# Two helices on a MobA-like NTP transferase domain

The target is a MobA-like NTP transferase domain-containing protein from Archaeoglobi.

Target sequence: MLTLLMCGGKGTRLGRGEKPLFEVCGMKLIDHSLLQYKDFDVIAITSPHTPATESYLAEKGVEVYRAAGKGYIEDYSEACRELAINEPVIVASADIVYIRDIAFDIVDAYMKTIKPALTVVMEGEPVGVNIIDSLLINTWQEEEIYSIEKDSVVNVNTVADVERAERLWTTMRKERGWQRD

Starting binder, the first reference: RRRRRRRRRRLERMLEYILYMLYKLEKMKERAEENGGDDEELKEEIEEYKERFRLYLEAYREEVRRA

Computed backbone of the complex, before any changes:
Amino acid sequence: MLTLLMCGGKGTRLGRGEKPLFEVCGMKLIDHSLLQYKDFDVIAITSPHTPATESYLAEKGVEVYRAAGKGYIEDYSEACRELAINEPVIVASADIVYIRDIAFDIVDAYMKTIKPALTVVMEGEPVGVNIIDSLLINTWQEEEIYSIEKDSVVNVNTVADVERAERLWTTMRKERGWQRD
Amino acid sequence: RRRRRRRRRRLERMLEYILYMLYKLEKMKERAEENGGDDEELKEEIEEYKERFRLYLEAYREEVRRA
């Protein structure tokens, strides 16, 4: 499934610079997303607020679309229109550390529902990962709610989030050693 | 060359989803026949999904014509 990584936000709460380039668990936040979606076709959505992220992604050979930076929904809607995207897409925030892999599971859940949209939640709260029908982007889309296990992801906004991600990441790697390869 | 590869991948993803939608429509119709046509909710779901299928098929045809 085509995946749009939303990298265009103004997030600066972790310090100076662009949030997608901030290191957590020994990797840039954007690189956590690239790892999760490594088996998918990815387009990174940047904005005027994230020029260094755009340069970094271009250097890695990731396809980039620079949106206007008008808002999260506005920017992926712009990208779908301007790139003539007419298929279901994963839309994911680029500020997530994935402790557990979810990408194939959410696609499988989407293929099993007739609902045009899917929203990933953890403990009842949206995590910033959705599947949308790009052909219905200008209309309300009924959504499937897909619940993931507690601690499956960390949305990184604060130093406390970084510390929590570091703890969970270390624990997960000890439990799963070599089996990920 | 890179543009041609990306367009081929797009067409492949679109076609794969269209074929999956067709498979799902056939399974829904089979279930409706097993119910003897009594399930009005299932009939409405079939018609809504057929309309989505038609839209994706037209989008695919348009993408092919852009060659």
């Amino acid at each position: 499934m085509l995946t749009l990584l939303m990298c265009g936000g103004k997030g600066t709460r972790l310090g100076r610079g662009e949030k997608p380039l901030f290191e957590v668990c020994g990797m840039k936040l954007i690189d956590h997303s690239l790892l999760q979606y490594k088996d998918f076709d990815v387009i990174a959505i940047t904005s005027p607020h994230t020029p260094a992220t755009e340069s970094y992604l271009a250097e890695k050979g990731v396809e980039v679309y620079r949106a206007a930076g008008k808002g999260y929904i506005e920017d992926y809607s712009e990208a779908c229109r301007e790139l003539a995207i007419n298929e279901p897409v994963i839309v994911a925030s680029a500020d997530i550390v994935y402790i557990r892999d979810i990408a194939f599971d959410i696609v499988d859940a989407y293929m099993k529902t007739i609902k045009p949209a899917l929203t990933v939640v953890m403990e009842g709260e949206p995590v910033g990962v959705n599947i949308i029908d790009s052909l219905l982007i200008n209309t309300w889309q009924e959504e499937e709610i897909y619940s993931i296990e507690k601690d499956s992801v960390v949305n990184v906004n604060t130093v406390a989030d970084v510390e929590r991600a570091e703890r969970l990441w270390t624990t997960m790697r000890k439990e799963r050693g070599w089996q990920r390869d | 060359r890179r543009r041609r590869r990306r367009r081929r991948r797009r067409l492949e993803r679109m076609l794969e989803y269209i074929l999956y939608m067709l498979y799902k429509l056939e399974k829904m119709k089979e279930r409706a026949e097993e119910n003897g046509g009594d399930d009005e909710e299932l009939k409405e779901e079939i018609e809504e999904y057929k309309e989505r299928f038609r839209l994706y098929l037209e989008a695919y045809r348009e993408e092919v014509r852009r060659a």

Every structure and every outcome below is computed by a structure prediction model; none has been checked by experiment.

## Helix 1 beside Asp41 and the Leu83–Glu87 stretch

Is the Arg10Leu, Arg13Met mutant of this binder predicted to hold the target more tightly or more loosely than the reference? Both residues sit on the binder's helix 1. The side chain of Arg10 hydrogen-bonds to the backbone of target Leu83 and Ala84, while Arg13 packs on Leu2 and Asp41 and forms salt bridges with Asp41 and Glu87.

Far more loosely, by prediction, so the reference stands. The model gives the mutant no dependable placement, and its new contacts cannot be read. A likely reason is that Leu and Met can supply neither the charge nor the hydrogen bonds of the two arginines, though the pair was changed together and the blame cannot be divided.

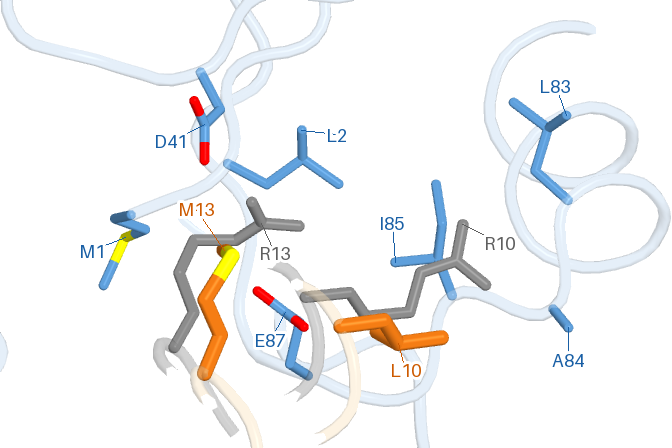
Arg10Leu and Arg13Met near target residues Leu2, Asp41, Leu83, Ala84 and Glu87, with the old side chains in gray, the new ones in orange and the target's residues in blue. Only one of the repeated predictions is pictured each time, with dashes for its possible hydrogen bonds; the discussion ignores those that don't recur across predictions.

Is the Met14Thr mutant predicted to be an improvement on the reference? Met14, also on helix 1, makes only marginal contact with target Asn86 and Glu87.

No, a step backward in the prediction, and Met14 stays. Where Thr14 would settle is uncertain. Thr is shorter and less greasy than Met, which may matter here, but such slight contacts do not really explain the loss.

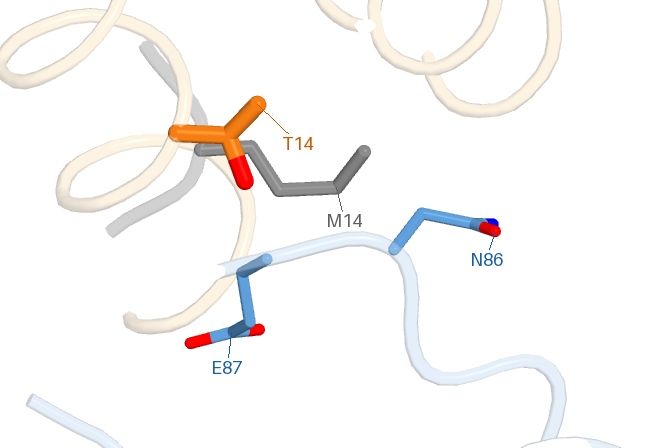
Met14Thr near target residues Asn86 and Glu87.

## Helix 2 along Ile114, Pro88 and Asp133

How does the double mutation Tyr49Trp, Tyr56Arg affect predicted binding to the target? Both tyrosines are on the binder's helix 2. Tyr49 packs on target Ile114. Tyr56 packs on Asn86, Glu87, Pro88, Asp133 and Leu135, and also hydrogen-bonds to Asp133.

Unfavourably: binding is predicted to suffer, and neither mutation is kept. The mutant's pose is too uncertain to show what Trp49 or Arg56 would touch. One plausible cause is the loss of an aromatic ring at position 56, which Arg does not replace even though its charge could suit Asp133. The Trp mutation may contribute too.

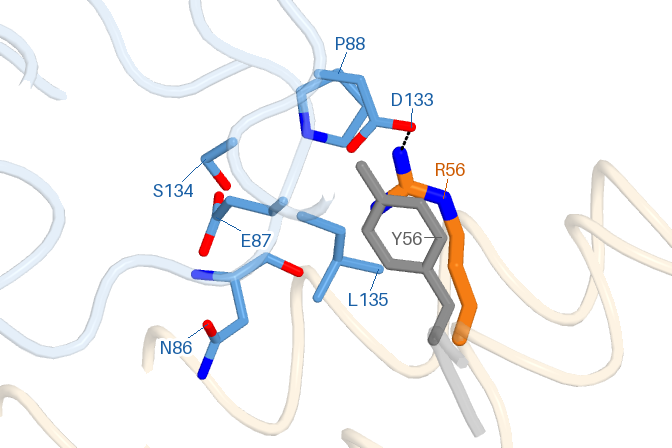
Tyr56Arg near target residues Asn86, Glu87, Pro88, Asp133 and Leu135.

Is the Arg52Tyr, Leu57Val mutant predicted to be a stronger binder? On helix 2, Arg52 forms a salt bridge with target Asp133, packs on Pro116, and hydrogen-bonds through its side chain to the backbone of Ile114. Leu57 has no steady contact with the target.

No, it is predicted to be a much weaker one, and the reference is unchanged. No trustworthy arrangement emerges for the new side chains. Tyr carries no positive charge to pair with Asp133, which probably hurts, although Leu57Val came along and its share is unknown.

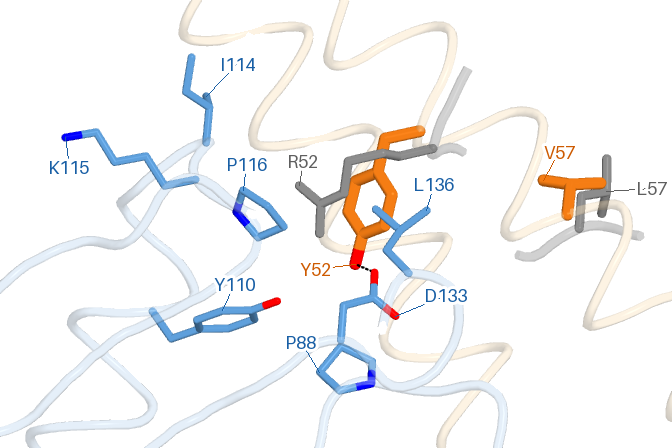
Arg52Tyr and Leu57Val near target residues Ile114, Pro116 and Asp133.

## The start of helix 1, and Tyr56 on helix 2

Is the predicted effect of Arg8Glu, Arg10Gln, Lys50Arg on affinity positive, negative or null? Arg8 on helix 1 and Lys50 on helix 2 make no steady contact with the target. Arg10 has its side-chain hydrogen bonds to the backbone of target Leu83 and Ala84.

Positive, by prediction, so all three mutations are carried into the new reference. Gln10 keeps the hydrogen bond to the Ala84 backbone, while Glu8 and Arg50 still touch nothing steadily. Nearby, Arg6 gains a hydrogen bond to the Leu83 backbone, and elsewhere Lys24 gains one to the Thr113 backbone. Gln is uncharged yet polar, which may be all that position 10 needs, but the gain belongs to the trio.

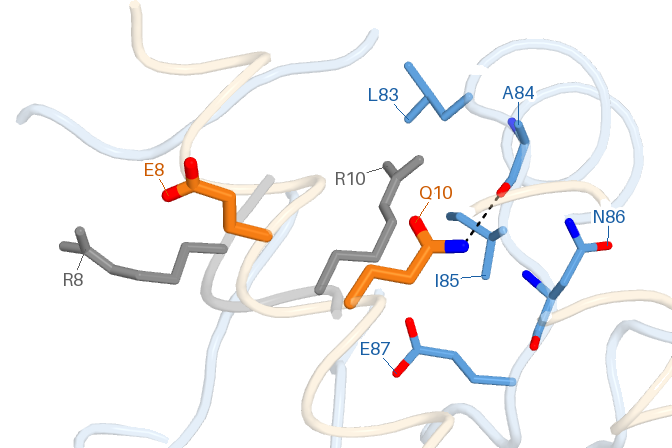
Arg8Glu and Arg10Gln near target residues Leu83, Ala84, Asn86 and Glu87.

Is the Arg6Leu, Tyr56Ile mutant predicted to bind more tightly or more loosely than this new reference? Arg6, on helix 1, forms a salt bridge with target Glu63 and hydrogen-bonds to the backbone of Leu83. Tyr56 packs on Glu87, Pro88, Asp133 and Leu135, with its hydrogen bond to Asp133.

Far more loosely, the model predicts, and both original residues remain. The mutant has no reliable pose to inspect. Leu and Ile are both nonpolar, so neither can make the polar contacts of the residue it replaces; which loss weighs more cannot be told.

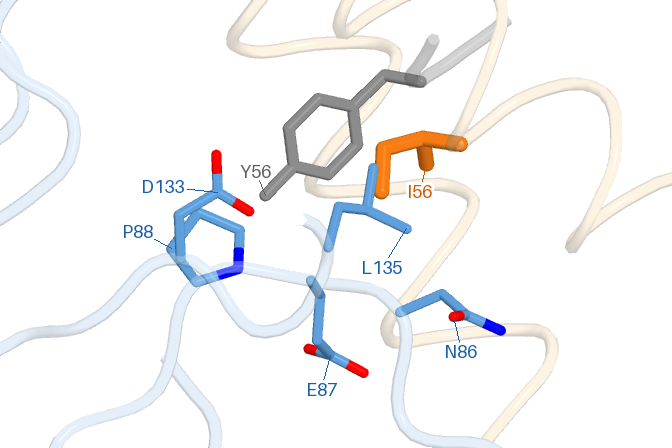
Tyr56Ile, laid onto the earlier design's pose, near target residues Glu87, Pro88, Asp133 and Leu135.

With respect to the target, is the Arg2Tyr, Arg9Tyr mutant predicted to be an improvement? Near the start of helix 1, Arg2 packs on target Glu63 and hydrogen-bonds to the backbone of Gly61. Arg9 packs on Asp41 and forms a salt bridge with it.

No, a step backward in the prediction, so both arginines stay. This time the pose is readable: Tyr2 has no steady contact and Tyr9 only grazes Asp41. The binder's own Glu63 gains a hydrogen bond to target Asn86, and Arg52 now packs on Leu136, but these do not make up the difference. Losing positive charge beside the target's acidic Glu63 and Asp41 is the probable cause.

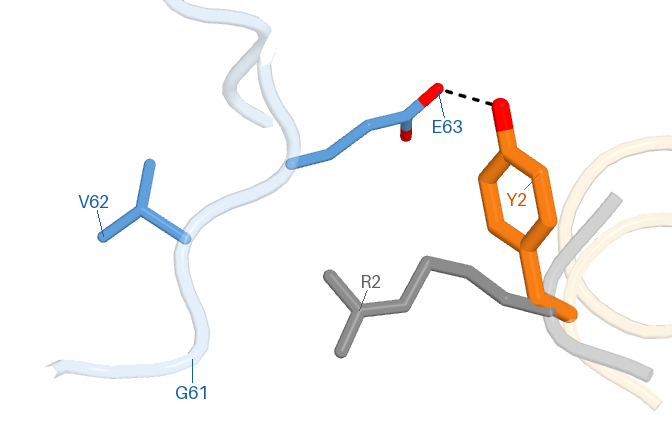
Arg2Tyr near target residues Gly61 and Glu63.

What does Tyr56Thr, on its own, do to predicted binding? The tyrosine still packs on target Glu87, Pro88, Asp133 and Leu135 and hydrogen-bonds to Asp133.

It is strongly unfavourable in the prediction, and Tyr56 is retained. Thr56 cannot be placed with confidence. Thr keeps a hydroxyl but has no ring, which suggests that the aromatic bulk matters here and not the polar group alone.

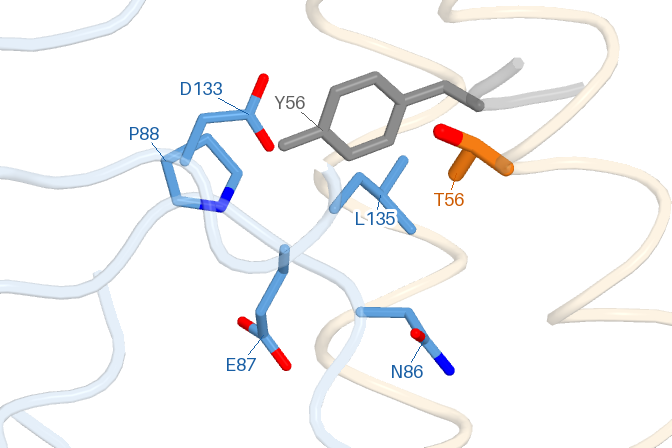
Tyr56Thr, laid onto the earlier design's pose, near target residues Glu87, Pro88, Asp133 and Leu135.

## The Ala84 backbone and Ile114

Is the Gln10Leu mutant predicted to be a stronger binder? Gln10 on helix 1 hydrogen-bonds through its side chain to the backbone of target Ala84.

No, it is predicted to be far weaker, and Gln10 stays. The model does not settle on a position for Leu10. Leu is close to Gln in size but cannot hydrogen-bond through its side chain, so the missing polar group is the natural suspect.

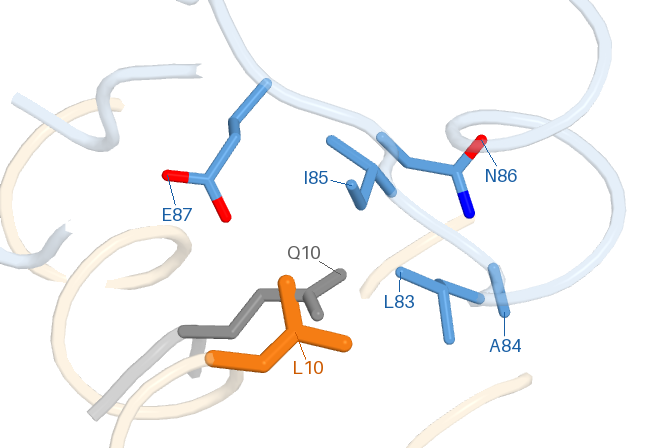
Gln10Leu near target residues Leu83, Ala84, Asn86 and Glu87.

Is the predicted effect of Glu45Val, Arg66Leu on affinity positive, negative or null? Both sit on helix 2: Glu45 packs on target Ile114, and Arg66 has only a faint contact with Ala84.

Strongly negative, by prediction; the reference is kept. The new contacts are unknown for want of a dependable pose. Val might seem a good match for Ile114, so the old contacts do not readily explain the size of the drop, and the two mutations are not separated.

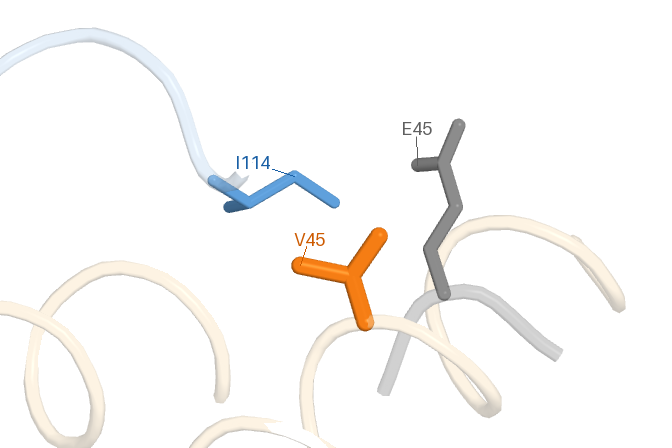
Glu45Val, laid onto the earlier design's pose, near target residue Ile114.

Is the Arg2Ile, Gln10Tyr, Glu45Trp mutant predicted to bind more tightly or more loosely than the reference? Arg2 packs on target Glu63 and hydrogen-bonds to the Gly61 backbone, Gln10 hydrogen-bonds to the Ala84 backbone, and Glu45 packs on Ile114.

Far more loosely, in the model's estimate, and none of the three is adopted. No pose is firm enough to interpret. Tyr and Trp are much bulkier than the residues they replace, and Ile2 lacks Arg's charge; any of these could be at fault.

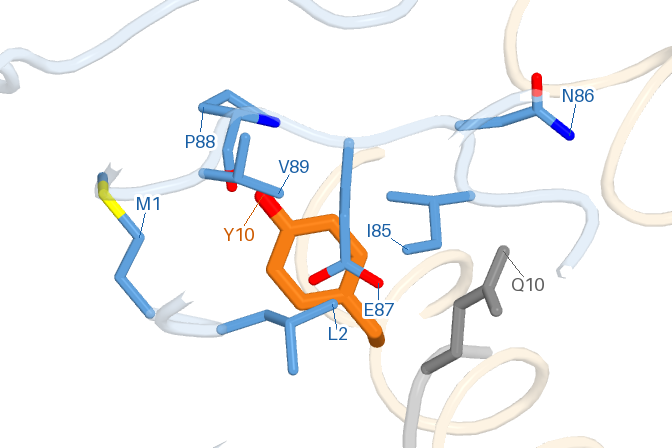
Gln10Tyr, laid onto the earlier design's pose, near target residues Ile85, Asn86, Glu87 and Pro88.

## From Pro88, Tyr110 and Met111 to Asp133

Is the Tyr17Phe mutant predicted to be an improvement on the reference? Tyr17, on helix 1, packs on target Pro88, Tyr110 and Met111.

Yes, a large improvement by prediction, and Phe17 joins the reference. It packs on the same three residues, while Met14 loses its packing on Asn86 and Ala59 its packing on Leu135. The mutation removes only a hydroxyl, so a fully nonpolar ring may suit this surface better, though the contacts alone do not account for so large a gain.

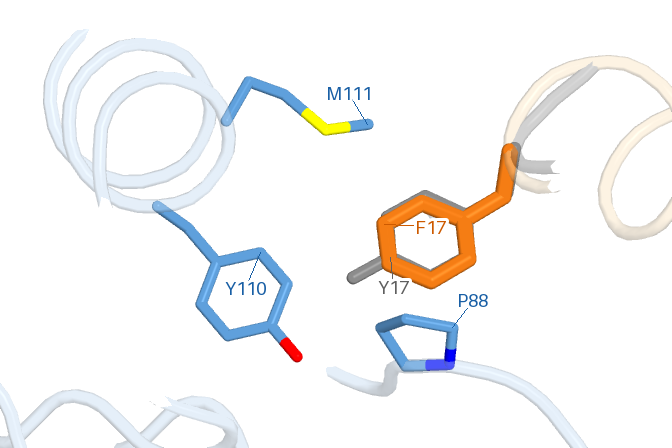
Tyr17Phe near target residues Pro88, Tyr110 and Met111.

How does Tyr49Trp, Arg52Met affect predicted binding? On helix 2, Tyr49 packs on target Ile114. Arg52 hydrogen-bonds to Tyr110, packs on Pro116 and Leu136, and forms a salt bridge with Asp133.

Very unfavourably, according to the prediction, and both residues are left as they were. The placement of the mutant is unresolved. Met is long and flexible but uncharged, so the lost salt bridge is a likely contributor, with Trp49's part left open.

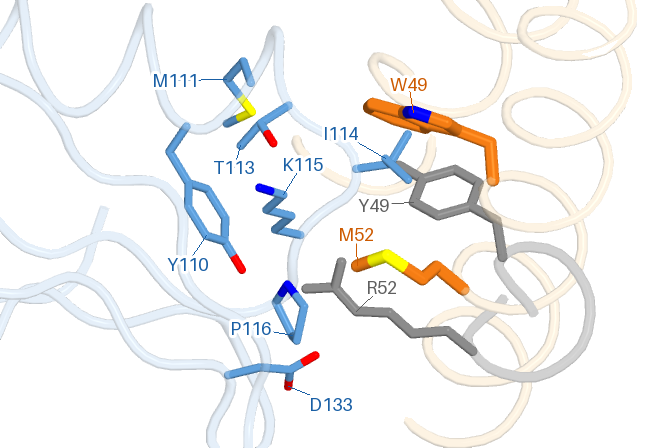
Tyr49Trp and Arg52Met near target residues Tyr110, Ile114, Pro116 and Asp133.

Is the Arg13Trp, Met14Phe, Lys24Ile mutant predicted to be a stronger binder? All three positions are on helix 1. Arg13 packs on target Met1 and forms salt bridges with Asp41 and Glu87; Met14 lightly touches Asn86 and Glu87; Lys24 hydrogen-bonds to the backbone of Met111, Lys112 and Thr113.

No, a far weaker one is expected, and the reference holds. The new side chains have no settled positions. Two positive charges disappear at once, a reasonable explanation, but the three mutations cannot be told apart.

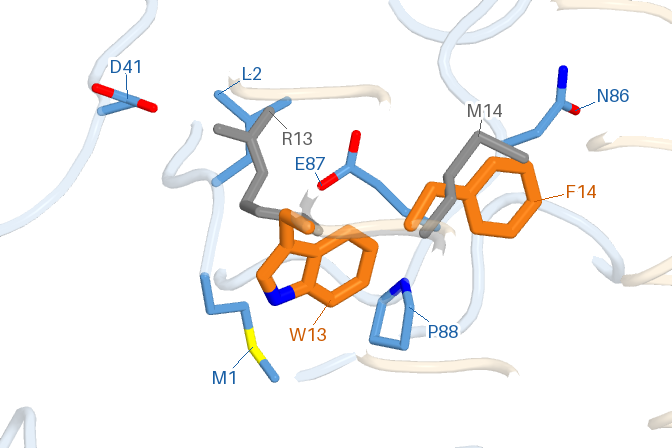
Arg13Trp and Met14Phe, laid onto the earlier design's pose, near target residues Met1, Asp41, Asn86 and Glu87.

Is the predicted effect of Arg6His, Phe17Val on affinity positive, negative or null? Arg6 forms a salt bridge with target Glu63, and Phe17 packs on Pro88, Tyr110 and Met111.

Strongly negative, by prediction, so Arg6 and Phe17 remain. There is no confident view of the mutant's contacts. Val is nonpolar like Phe but much smaller and without a ring, which may leave this surface poorly covered; His6 may add to the harm.

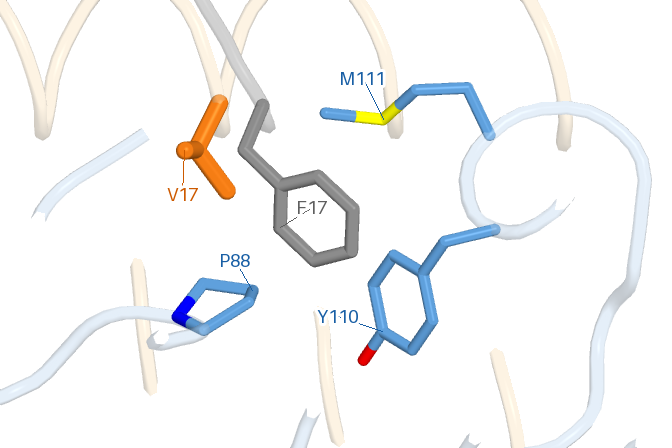
Phe17Val near target residues Pro88, Tyr110 and Met111.

Is the Leu55Ile, Tyr56Trp mutant predicted to bind more tightly or more loosely than the reference? On helix 2, Leu55 lightly touches target Leu135 and Leu136, while Tyr56 packs on Glu87, Pro88, Asp133 and Leu135 and hydrogen-bonds to Asp133.

More loosely, the model predicts, and neither mutation is kept. Yet Ile55 packs on Leu135, and Trp56 retains every contact of Tyr56 and adds Asn86. Elsewhere, Arg13 loses its packing on Met1 and Lys24 its hydrogen bond to the Lys112 backbone. Those losses may count, but the contacts do not clearly explain the result.

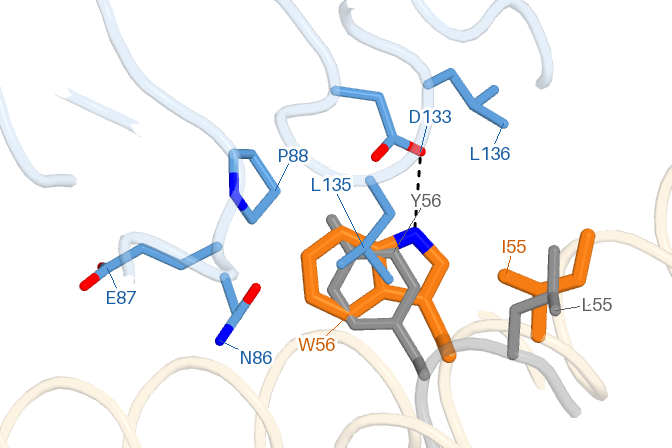
Leu55Ile and Tyr56Trp near target residues Asn86, Pro88, Asp133, Leu135 and Leu136.

## Met111 and Ile114

Is the Tyr20Asn, Glu45Asp mutant predicted to be an improvement? Tyr20 on helix 1 packs on target Met111 and hydrogen-bonds to its backbone through the side chain. Glu45 on helix 2 packs on Ile114.

Yes, an improvement by prediction, and both mutations are carried forward. Asn20 keeps the hydrogen bond to the Met111 backbone but not the packing, and Asp45 still packs on Ile114. Gln10 gains a hydrogen bond to the Asn86 backbone and Ala59 packs on Leu135 again, while Lys24 loses its bond to the Lys112 backbone. Perhaps a small polar side chain is enough at position 20, but the pair's gain cannot be assigned to either member.

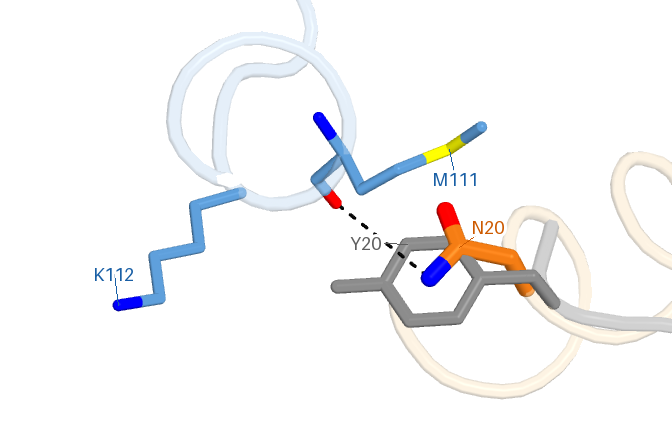
Tyr20Asn near target residues Met111 and Lys112.

The last reference is also the best design overall, predicted to bind far better than the start. It carries Arg8Glu, Arg10Gln, Tyr17Phe, Tyr20Asn, Glu45Asp and Lys50Arg.

Final binder: RRRRRRRERQLERMLEFILNMLYKLEKMKERAEENGGDDEELKEDIEEYRERFRLYLEAYREEVRRA

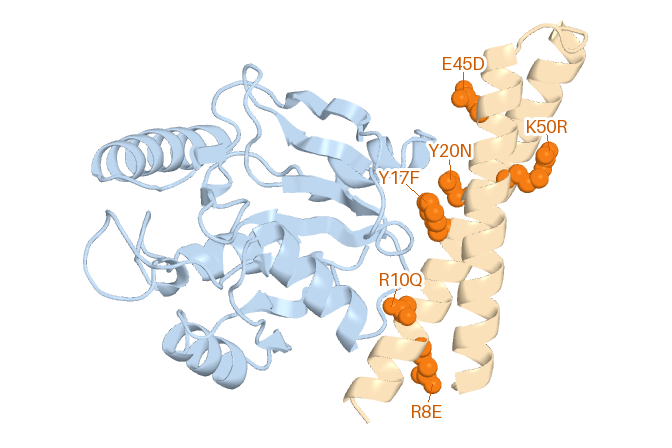
The whole final complex, with the target in pale blue, the binder in pale orange and the side chains that differ from the start as orange spheres.

## What this target wants from a binder

The predictions favor a helix 1 that brings positive charge to the target's acidic residues: Arg6 to Glu63, Arg9 to Asp41, and Arg13 to Asp41 and Glu87. Each was replaced only alongside other mutations, so its separate worth is unproven.

Position 10 favors a polar side chain that can reach the Ala84 backbone. Gln serves, and Leu alone is predicted to do great harm. Position 17 favors Phe against Pro88, Tyr110 and Met111; this is the clearest single gain in the predictions. Asn is accepted at position 20, and Lys24 offers hydrogen bonds to the backbone of Met111 and Thr113.

On helix 2, the predictions favor Arg52, with its salt bridge to Asp133, and Tyr56, which combines a ring with a hydrogen bond to Asp133. Thr alone at 56 is predicted to fare far worse, and even Trp, tried with Leu55Ile, brings no predicted gain. Near Ile114, Tyr49 and an acidic residue at 45 appear in the best design, while the Trp and Val mutants there lose in the predictions, always in company.

What to avoid, then, as far as the predictions go, is trading these charged or polar contacts for greasy side chains, or shrinking the aromatic residues at 17 and 56. Even a residue with slight contacts, such as Met14, is not free to change: Thr there is predicted to weaken binding.